User: A tyrosine, followed along its strand by a leucine and a phenylalanine, marks the site of interest on a CHRD domain-containing protein from Fictibacillus. The binder is a nanobody, and numbering is sequential along each chain.

Target: MLKQFLCRLKGDNEVSPVHTRASGTTEFVLSSNGNKLHYRIQVNNVRKLTQVRIHIGPAGKNGPAAAYLFGNINPGISINTGIVTGNITSKDLIGPLQGMPLSKLIEEISAGNAYVNVYSEFCTGGELRGQIDPIK

Starting nanobody: QVQLQESGGGLVQPGGSLRLSCAASGFTFSSPDAYWVRQAPEKGLEWVSTIEPDGKEKYYKDSVKGRFTVSRDNAKNTLYLQMNSLKPEDAAQYYCAAMNIGGPGNYAYRGQGTQVTVSS

Co-folded model of the target and the binder:
Amino acid sequence: MLKQFLCRLKGDNEVSPVHTRASGTTEFVLSSNGNKLHYRIQVNNVRKLTQVRIHIGPAGKNGPAAAYLFGNINPGISINTGIVTGNITSKDLIGPLQGMPLSKLIEEISAGNAYVNVYSEFCTGGELRGQIDPIK
Amino acid sequence: QVQLQESGGGLVQPGGSLRLSCAASGFTFSSPDAYWVRQAPEKGLEWVSTIEPDGKEKYYKDSVKGRFTVSRDNAKNTLYLQMNSLKPEDAAQYYCAAMNIGGPGNYAYRGQGTQVTVSS
């Protein structure tokens, strides 16, 4: 059973690539009983950060949000290095995963069909993006 | 206090149309994604459609693509679902939903719903 996941957040991964100095990662660890997904977001050099979300969709294509990891905050915060941690359970799933068990999100991740998107006041369509991949 | 109030449901024959509305209050409606979900008797909650804050990106469950259109009017704090070519399998209680604003938020607010019935 896959229990750890990672994405690397880059502006070049946006469907319409974004030129930015910002970067980041998000690490995920699934609990032993599969009911909780712990996440750790690290972002670097983001100006006016507002939100971080999980979306359902393949690389190169936009899709609906399925969970919110951070925000929305107003005004956004500018940081050289920021770390946000939290947990997702089935109760936190929205959109296409509304009402589904957390295992459905893991299934989408394993299929390459889930990504993290980081938003800022300057890039309201997203500044950093990364598909979520299992760590083997 | 956050409120979402759905309306516009009713009884329609197969092939008919309905327009659902969802009035929002108590939060900044223009900030979150908004979406429609539905629940038929003896079935779980099923996602129908999502619209992003500025209305530029819209997403639909495959079985409703081409028949349903989601829209939002942020000036009126209102979400809509135009449902055309309705089928018996579309009969359900329809709910609108939006993200809770103001905290670390994995929450979505959902109204009490409006009933759509499709019968000959």

How do the two meet?

Advisor: All structures and binding outcomes here are computed rather than measured. In CDR1, the binder's Asp33 forms a salt bridge with target Arg53, and its Tyr35 rests on target Gly95. Tyr59 in CDR2 covers the target's Asn62, Gly63 and Pro64 loop, while Met99 in CDR3 meets that tyrosine, target Tyr68. From the framework, Leu45 touches target Gln98, and Trp47 lies against target Pro64, Gly95 and Pro96. This design is the baseline until a variant outranks it.

User: In the first trial, what is the expected effect of p.Asp33Tyr + p.Tyr35Phe + p.Tyr59Leu?

Advisor: It is expected to diminish binding. The binder gives up the charge that pairs with target Arg53, a hydroxyl near target Gly95 and the ring over the target's Pro64 loop. No reliable pose emerges, so the new contacts are unknown.

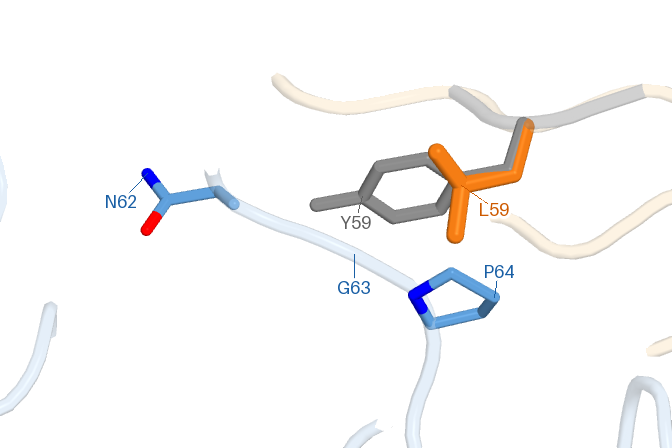
The p.Tyr59Leu swap overlaid on the baseline pose, with the old side chain gray, the new one orange, and target Asn62, Gly63 and Pro64 blue. Each close-up shows one of several predicted models, with close polar atoms joined by dashes; the text counts only contacts that most of the models share.

User: If the binder carried p.Tyr35Asn + p.Thr50Leu, would binding get stronger?

Advisor: No, it is predicted to weaken. Asparagine offers less surface to target Gly95, and leucine may crowd the spot where CDR2's Thr50 grazes target Pro64 and Gly95. Both are inferences, since the variant's placement is uncertain.

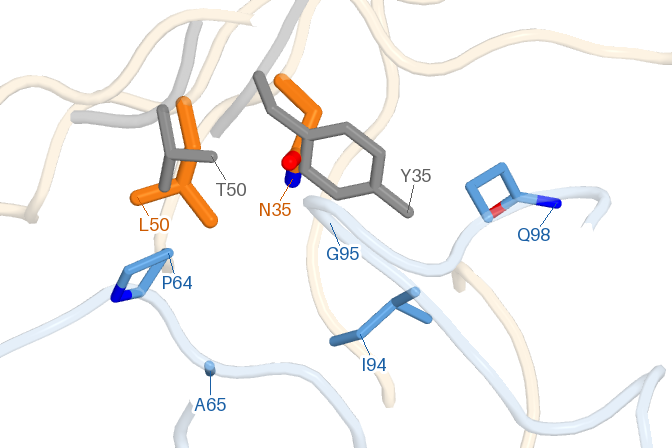
The swaps p.Tyr35Asn + p.Thr50Leu near target Pro64, Gly95 and Gln98.

User: True or false: p.Ser31Asp + p.Tyr59Val strengthens binding.

Advisor: False; modelled binding gets weaker. Ser31 in CDR1 only brushes target Asn72, whereas binder Tyr59 spans three loop residues that a short valine probably cannot cover. There is no dependable pose to check this against.

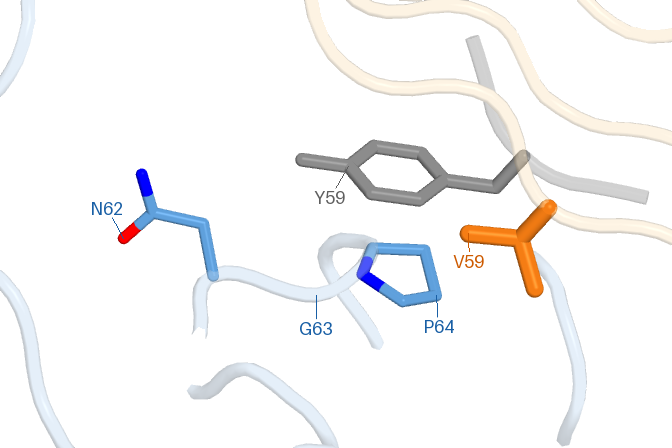
The p.Tyr59Val swap beside target Asn62, Gly63 and Pro64.

User: Might p.Tyr35His + p.Tyr59Glu + p.Gly105Pro be expected to bind more poorly?

Advisor: Yes, poorer binding is expected. Two binder tyrosines that lie on target loops become more polar residues, and proline restricts CDR3 where Gly105 skims target Tyr68. The complex is too uncertain to separate these effects.

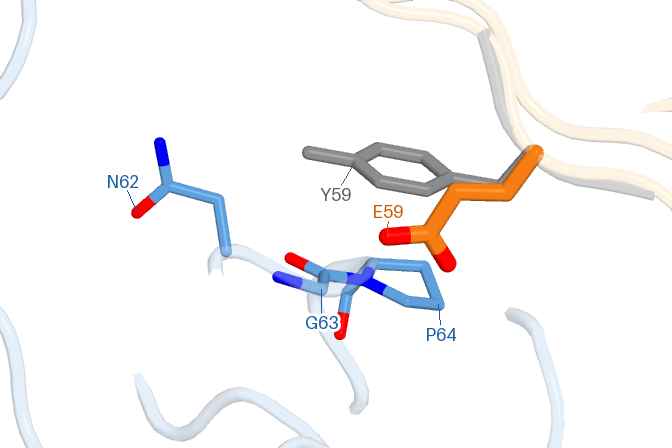
The p.Tyr59Glu swap overlaid on the baseline pose, by target Asn62, Gly63 and Pro64.

User: Would you call p.Asp33Thr + p.Tyr59Asp a stronger or weaker binder?

Advisor: Weaker, by prediction. Neutral threonine cannot keep the salt bridge to target Arg53, and aspartate has no flat face to offer target Pro64. Either could explain why the variant finds no convincing position.

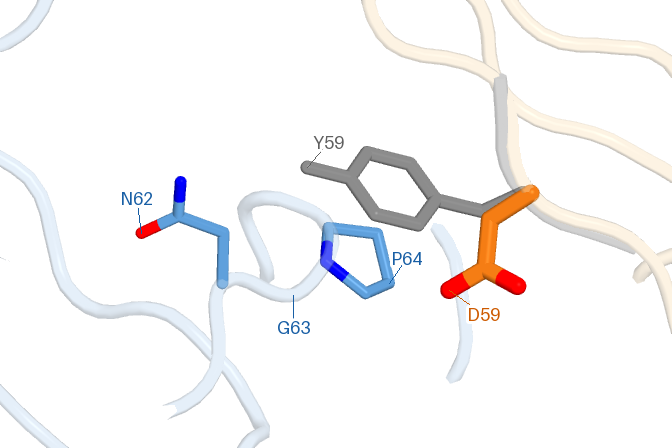
The p.Tyr59Asp swap on the baseline pose, with target Asn62, Gly63 and Pro64.

User: Suppose p.Tyr59Ile + p.Asn106His were present. Would this be a poorer binder?

Advisor: Yes, a poorer one is predicted. Isoleucine is hydrophobic but lacks the ring that covers the target's Pro64 loop. Asn106 in CDR3 makes only glancing contact with target Lys91, Asp92 and Ile94, and where histidine would sit is unresolved.

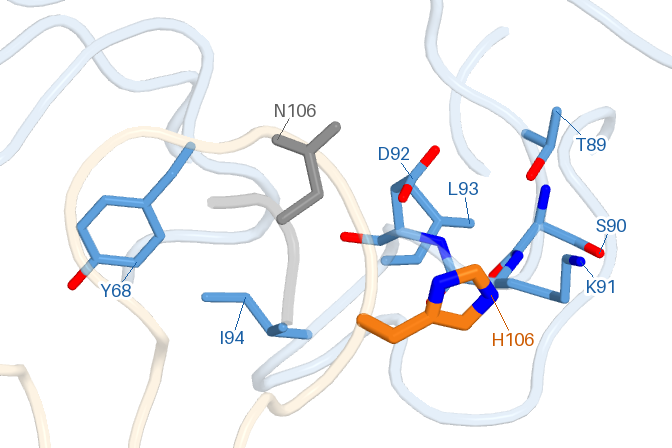
The p.Asn106His swap on the baseline pose, near target Lys91, Asp92 and Ile94.

User: Briefly, what should p.Asp33Lys + p.Asn106His do to binding?

Advisor: It is expected to reduce it. Lysine puts a positive charge where the binder faces target Arg53, plausibly turning attraction into repulsion. No trustworthy pose results, and the histidine again comes with another swap, so its own effect is unknown.

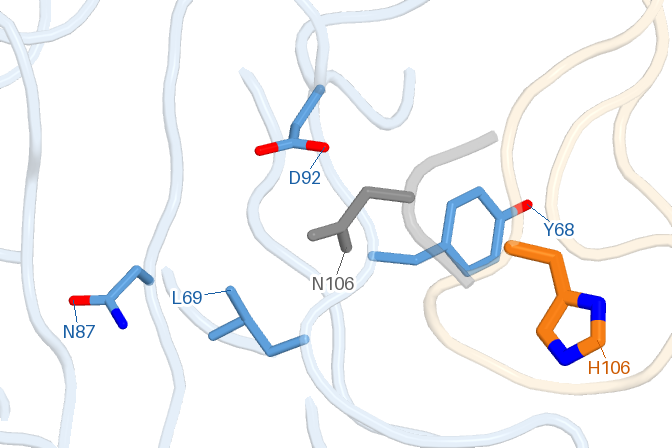
The p.Asn106His swap on the baseline pose, near target Tyr68, Leu69, Asn87 and Asp92.

User: With p.Glu57Asn + p.Asn100Pro + p.Ala108Tyr, would binding get stronger?

Advisor: Yes, it is predicted to strengthen, and all three swaps enter the baseline. In CDR3, Ala108 has no lasting contact, but Tyr108 is long enough to lie against target Gln98 and hydrogen-bond to it. Binder Tyr35 also gains packing on that glutamine, and binder Pro104 on target Tyr39 and Leu69.

CDR2 position 57 still only grazes target Asn62. Binder position 100 has no steady partner before or after, though proline may stiffen CDR3. The tyrosine is the most visible change, but the credit belongs to the set.

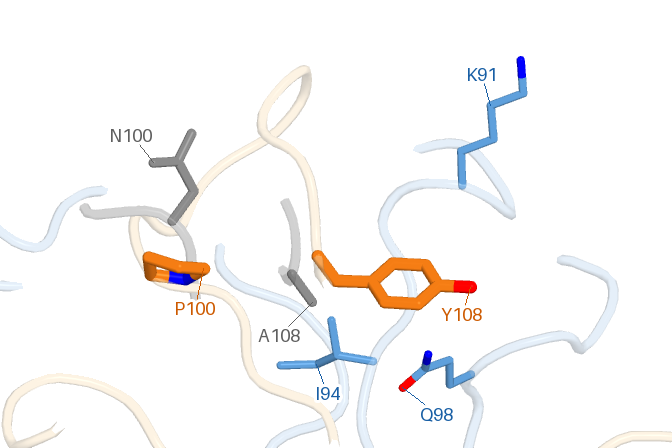
The swaps p.Ala108Tyr + p.Asn100Pro, with target Lys91, Ile94 and Gln98.

User: True or false: p.Tyr35Val + p.Tyr59Ser improves on this baseline.

Advisor: False; computed binding is far weaker. Binder Tyr35 now touches target Gly95 and hydrogen-bonds to target Gln98, while binder Tyr59 still covers its loop. Two small side chains probably leave both patches bare, though the variant cannot be placed reliably.

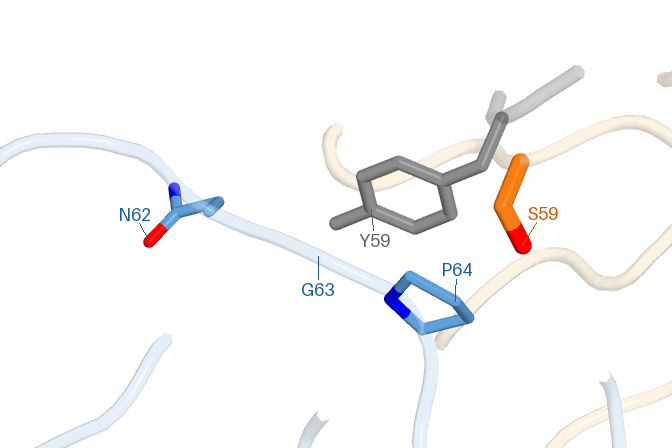
The p.Tyr59Ser swap beside target Asn62, Gly63 and Pro64.

User: Might p.Thr50Leu + p.Gly102Leu bind more poorly?

Advisor: Yes, much poorer binding is expected. Binder Thr50 now sits against target Pro64, and CDR3's Gly102 passes close to target Tyr68, Gly71 and Asn72. Leucine may be too bulky at either place, but no firm pose confirms it.

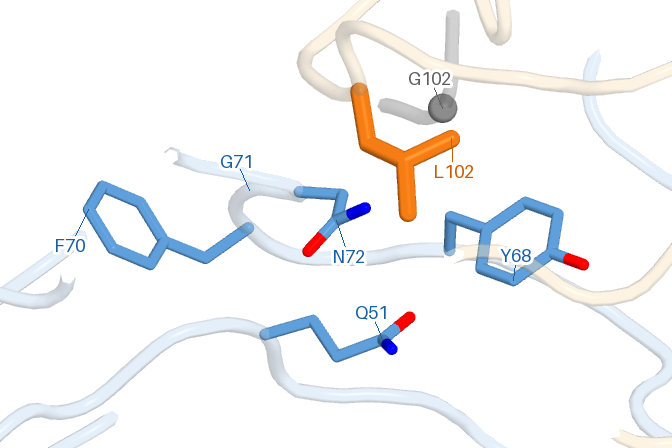
The p.Gly102Leu swap near target Tyr68, Gly71 and Asn72.

User: Would p.Tyr35Arg + p.Gly105Met make a stronger or weaker binder?

Advisor: Stronger, as modelled, and the pair is carried forward. The pose shifts. Binder position 35 leaves target Gly95 and Gln98, and its arginine hydrogen-bonds to target Tyr68 and leans on target Ile94, as suits a long chain with a polar tip. Binder Gly105's backbone hydrogen bond to target Asp92 gives way to methionine packing on target Phe70 and Gly71.

Elsewhere, binder Asp33 gains a hydrogen bond to target Tyr68, and binder Met99 and Ile101 reach target Asn72, while binder Pro104 leaves target Tyr39, Leu69 and Asn87. Either swap, or both, could drive the rearrangement.

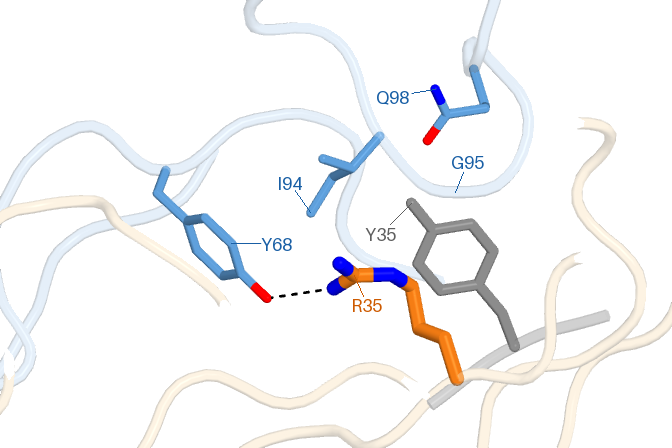
The p.Tyr35Arg swap among target Tyr68, Ile94, Gly95 and Gln98.

User: Suppose the next trial brings p.Arg35Tyr + p.Pro100Asn. Is the binder poorer?

Advisor: Yes, it is predicted to be poorer. The restored Tyr35 also hydrogen-bonds to target Tyr68, packing on target Gly95 in place of Ile94. Binder Asn100 meets target Tyr68 and Asn72, where proline only brushes the latter. The cost may lie elsewhere: binder Asp33 loses its bond to target Tyr68, CDR2's Glu52 loses a salt bridge with target Arg53, and binder Met99 trades target Asn72 for Ile94.

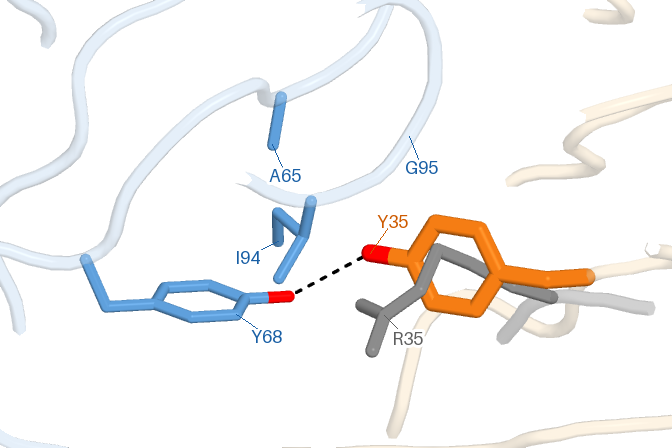
The p.Arg35Tyr swap among target Ala65, Tyr68, Ile94 and Gly95.

User: What is the expected effect of p.Tyr59Glu + p.Pro100Arg + p.Tyr108Phe?

Advisor: Binding is expected to fall sharply. Binder Tyr59 now adds a hydrogen bond to the backbone of target Gly63, so replacing it risks both that bond and its packing. CDR3 also loses a rigid proline near target Asn72 and the hydroxyl of Tyr108, which now rests on target Tyr68 and Ile94. The new contacts cannot be assigned.

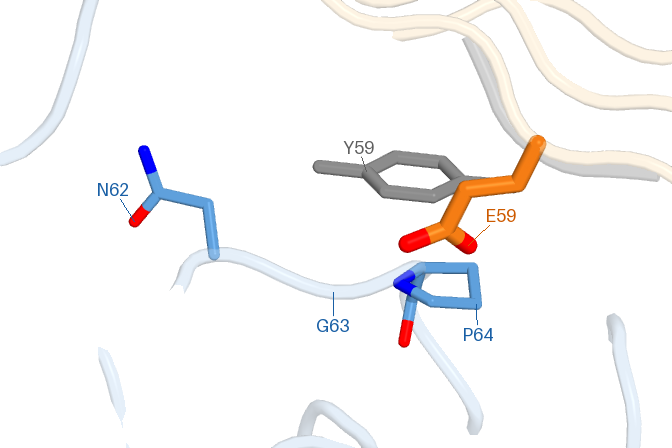
The p.Tyr59Glu swap on the baseline pose, facing target Asn62, Gly63 and Pro64.

User: If the binder carried p.Pro32Tyr + p.Arg35Tyr, would it bind more strongly?

Advisor: No, predicted binding weakens. Pro32 in CDR1 fits against target Gln51 and Arg53, but the larger tyrosine merely skims target Asn72. Binder Tyr35 hardly reaches target Ala65, Tyr68 and Ile94, losing the arginine's hydrogen bond. The pose shifts, breaking the links from binder Asp33, Leu45 and Glu52 to target Tyr68, Gln98 and Arg53, respectively.

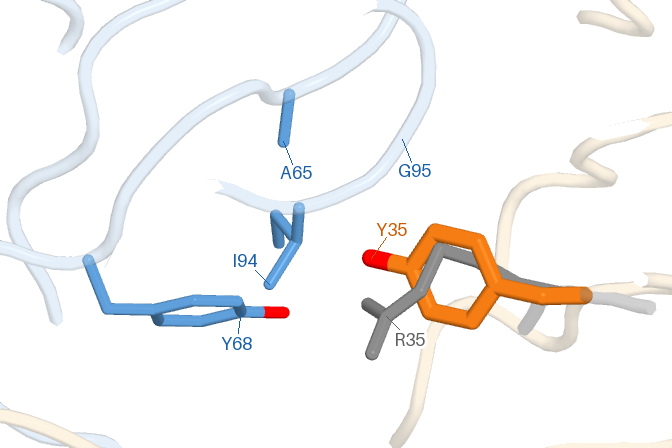
The p.Arg35Tyr swap with target Ala65, Tyr68, Ile94 and Gly95.

User: True or false: p.Pro32Trp + p.Glu52Asn strengthens binding.

Advisor: False; modelled binding gets much weaker. Both swaps alter partners of target Arg53: one puts a bulky ring in place of compact proline, and the other removes a salt-bridging charge. That may unsettle the patch, although the pose is too doubtful to tell.

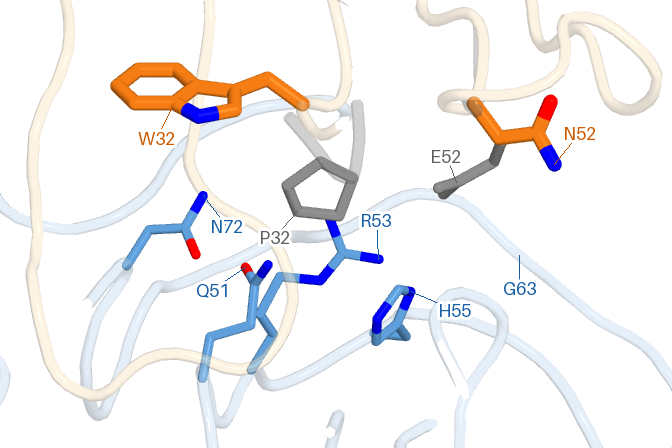
The swaps p.Pro32Trp + p.Glu52Asn on the baseline pose, near target Gln51, Arg53 and His55.

User: Might p.Glu52Gln + p.Asn106Gln be expected to bind more poorly?

Advisor: Yes, far poorer binding is expected. Binder position 52 keeps its size but loses its charge opposite target Arg53. Binder Asn106 now nestles against target Tyr68, Leu69 and Phe70 and hydrogen-bonds to the target backbone from Leu69 to Gly71. An extra methylene could spoil that geometry, but no credible pose is available to show it.

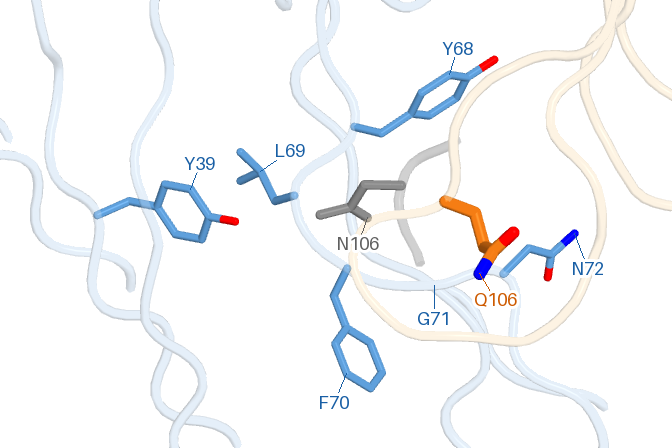
The p.Asn106Gln swap on the baseline pose, along target Tyr68, Leu69, Phe70 and Gly71.

User: Would you call p.Met105Ile + p.Asn106Arg stronger or weaker?

Advisor: Stronger, by prediction, so both swaps join the baseline. Binder Ile105 keeps methionine's packing on target Phe70 and Gly71. Binder Arg106 retains packing on target Tyr68 and Leu69 and a backbone-to-backbone bond with target Gly71. It exchanges asparagine's other contacts for a salt bridge with target Asp92 and hydrogen bonds to target Tyr39 and the backbones of target Tyr68 and Asn87. Its reach and charge plausibly outweigh binder Ile101's lost contact with target Asn72, though neither swap is tested alone.

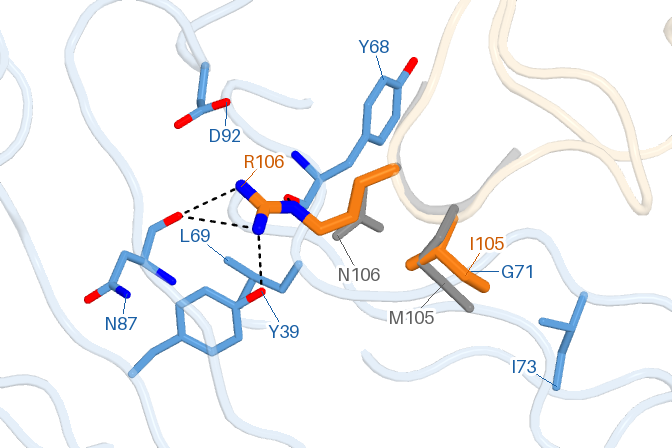
The swaps p.Asn106Arg + p.Met105Ile among target Tyr39, Tyr68, Gly71, Asn87 and Asp92.

User: Which design ranks best overall, and what does this target want?

Advisor: The best is this last baseline: QVQLQESGGGLVQPGGSLRLSCAASGFTFSSPDARWVRQAPEKGLEWVSTIEPDGKNKYYKDSVKGRFTVSRDNAKNTLYLQMNSLKPEDAAQYYCAAMPIGGPIRYYYRGQGTQVTVSS

It carries p.Tyr35Arg + p.Glu57Asn + p.Asn100Pro + p.Gly105Ile + p.Asn106Arg + p.Ala108Tyr. Its predicted binding is far better than the start's, with a confidently modelled interface.

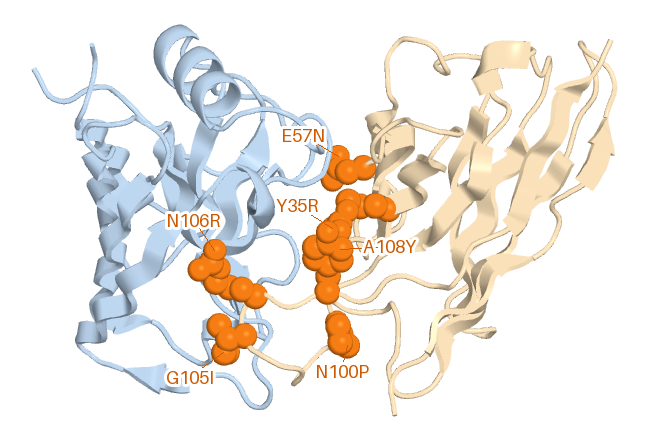
The whole final complex, target pale blue and binder pale orange, with side chains that differ from the start as orange spheres.

The predictions favor surrounding target Tyr68, with hydrogen bonds from binder Asp33 and Arg35 and packing from binder Met99, Arg106 and Tyr108. They favor acids at binder positions 33 and 52 for target Arg53, arginine at 106 for target Asp92, and a hydrophobic side chain at 105 for target Phe70. The target's glycine and proline loops suit the flat rings of binder Trp47 and Tyr59, while binder Gly102 pairs backbone to backbone with target Asn72.

Because the swaps come in groups, the cautions are inferences. The predictions favor keeping bulk away from binder positions 32, 50 and 102, leaving both acids charged, and avoiding aliphatic, small or acidic replacements for binder Tyr59.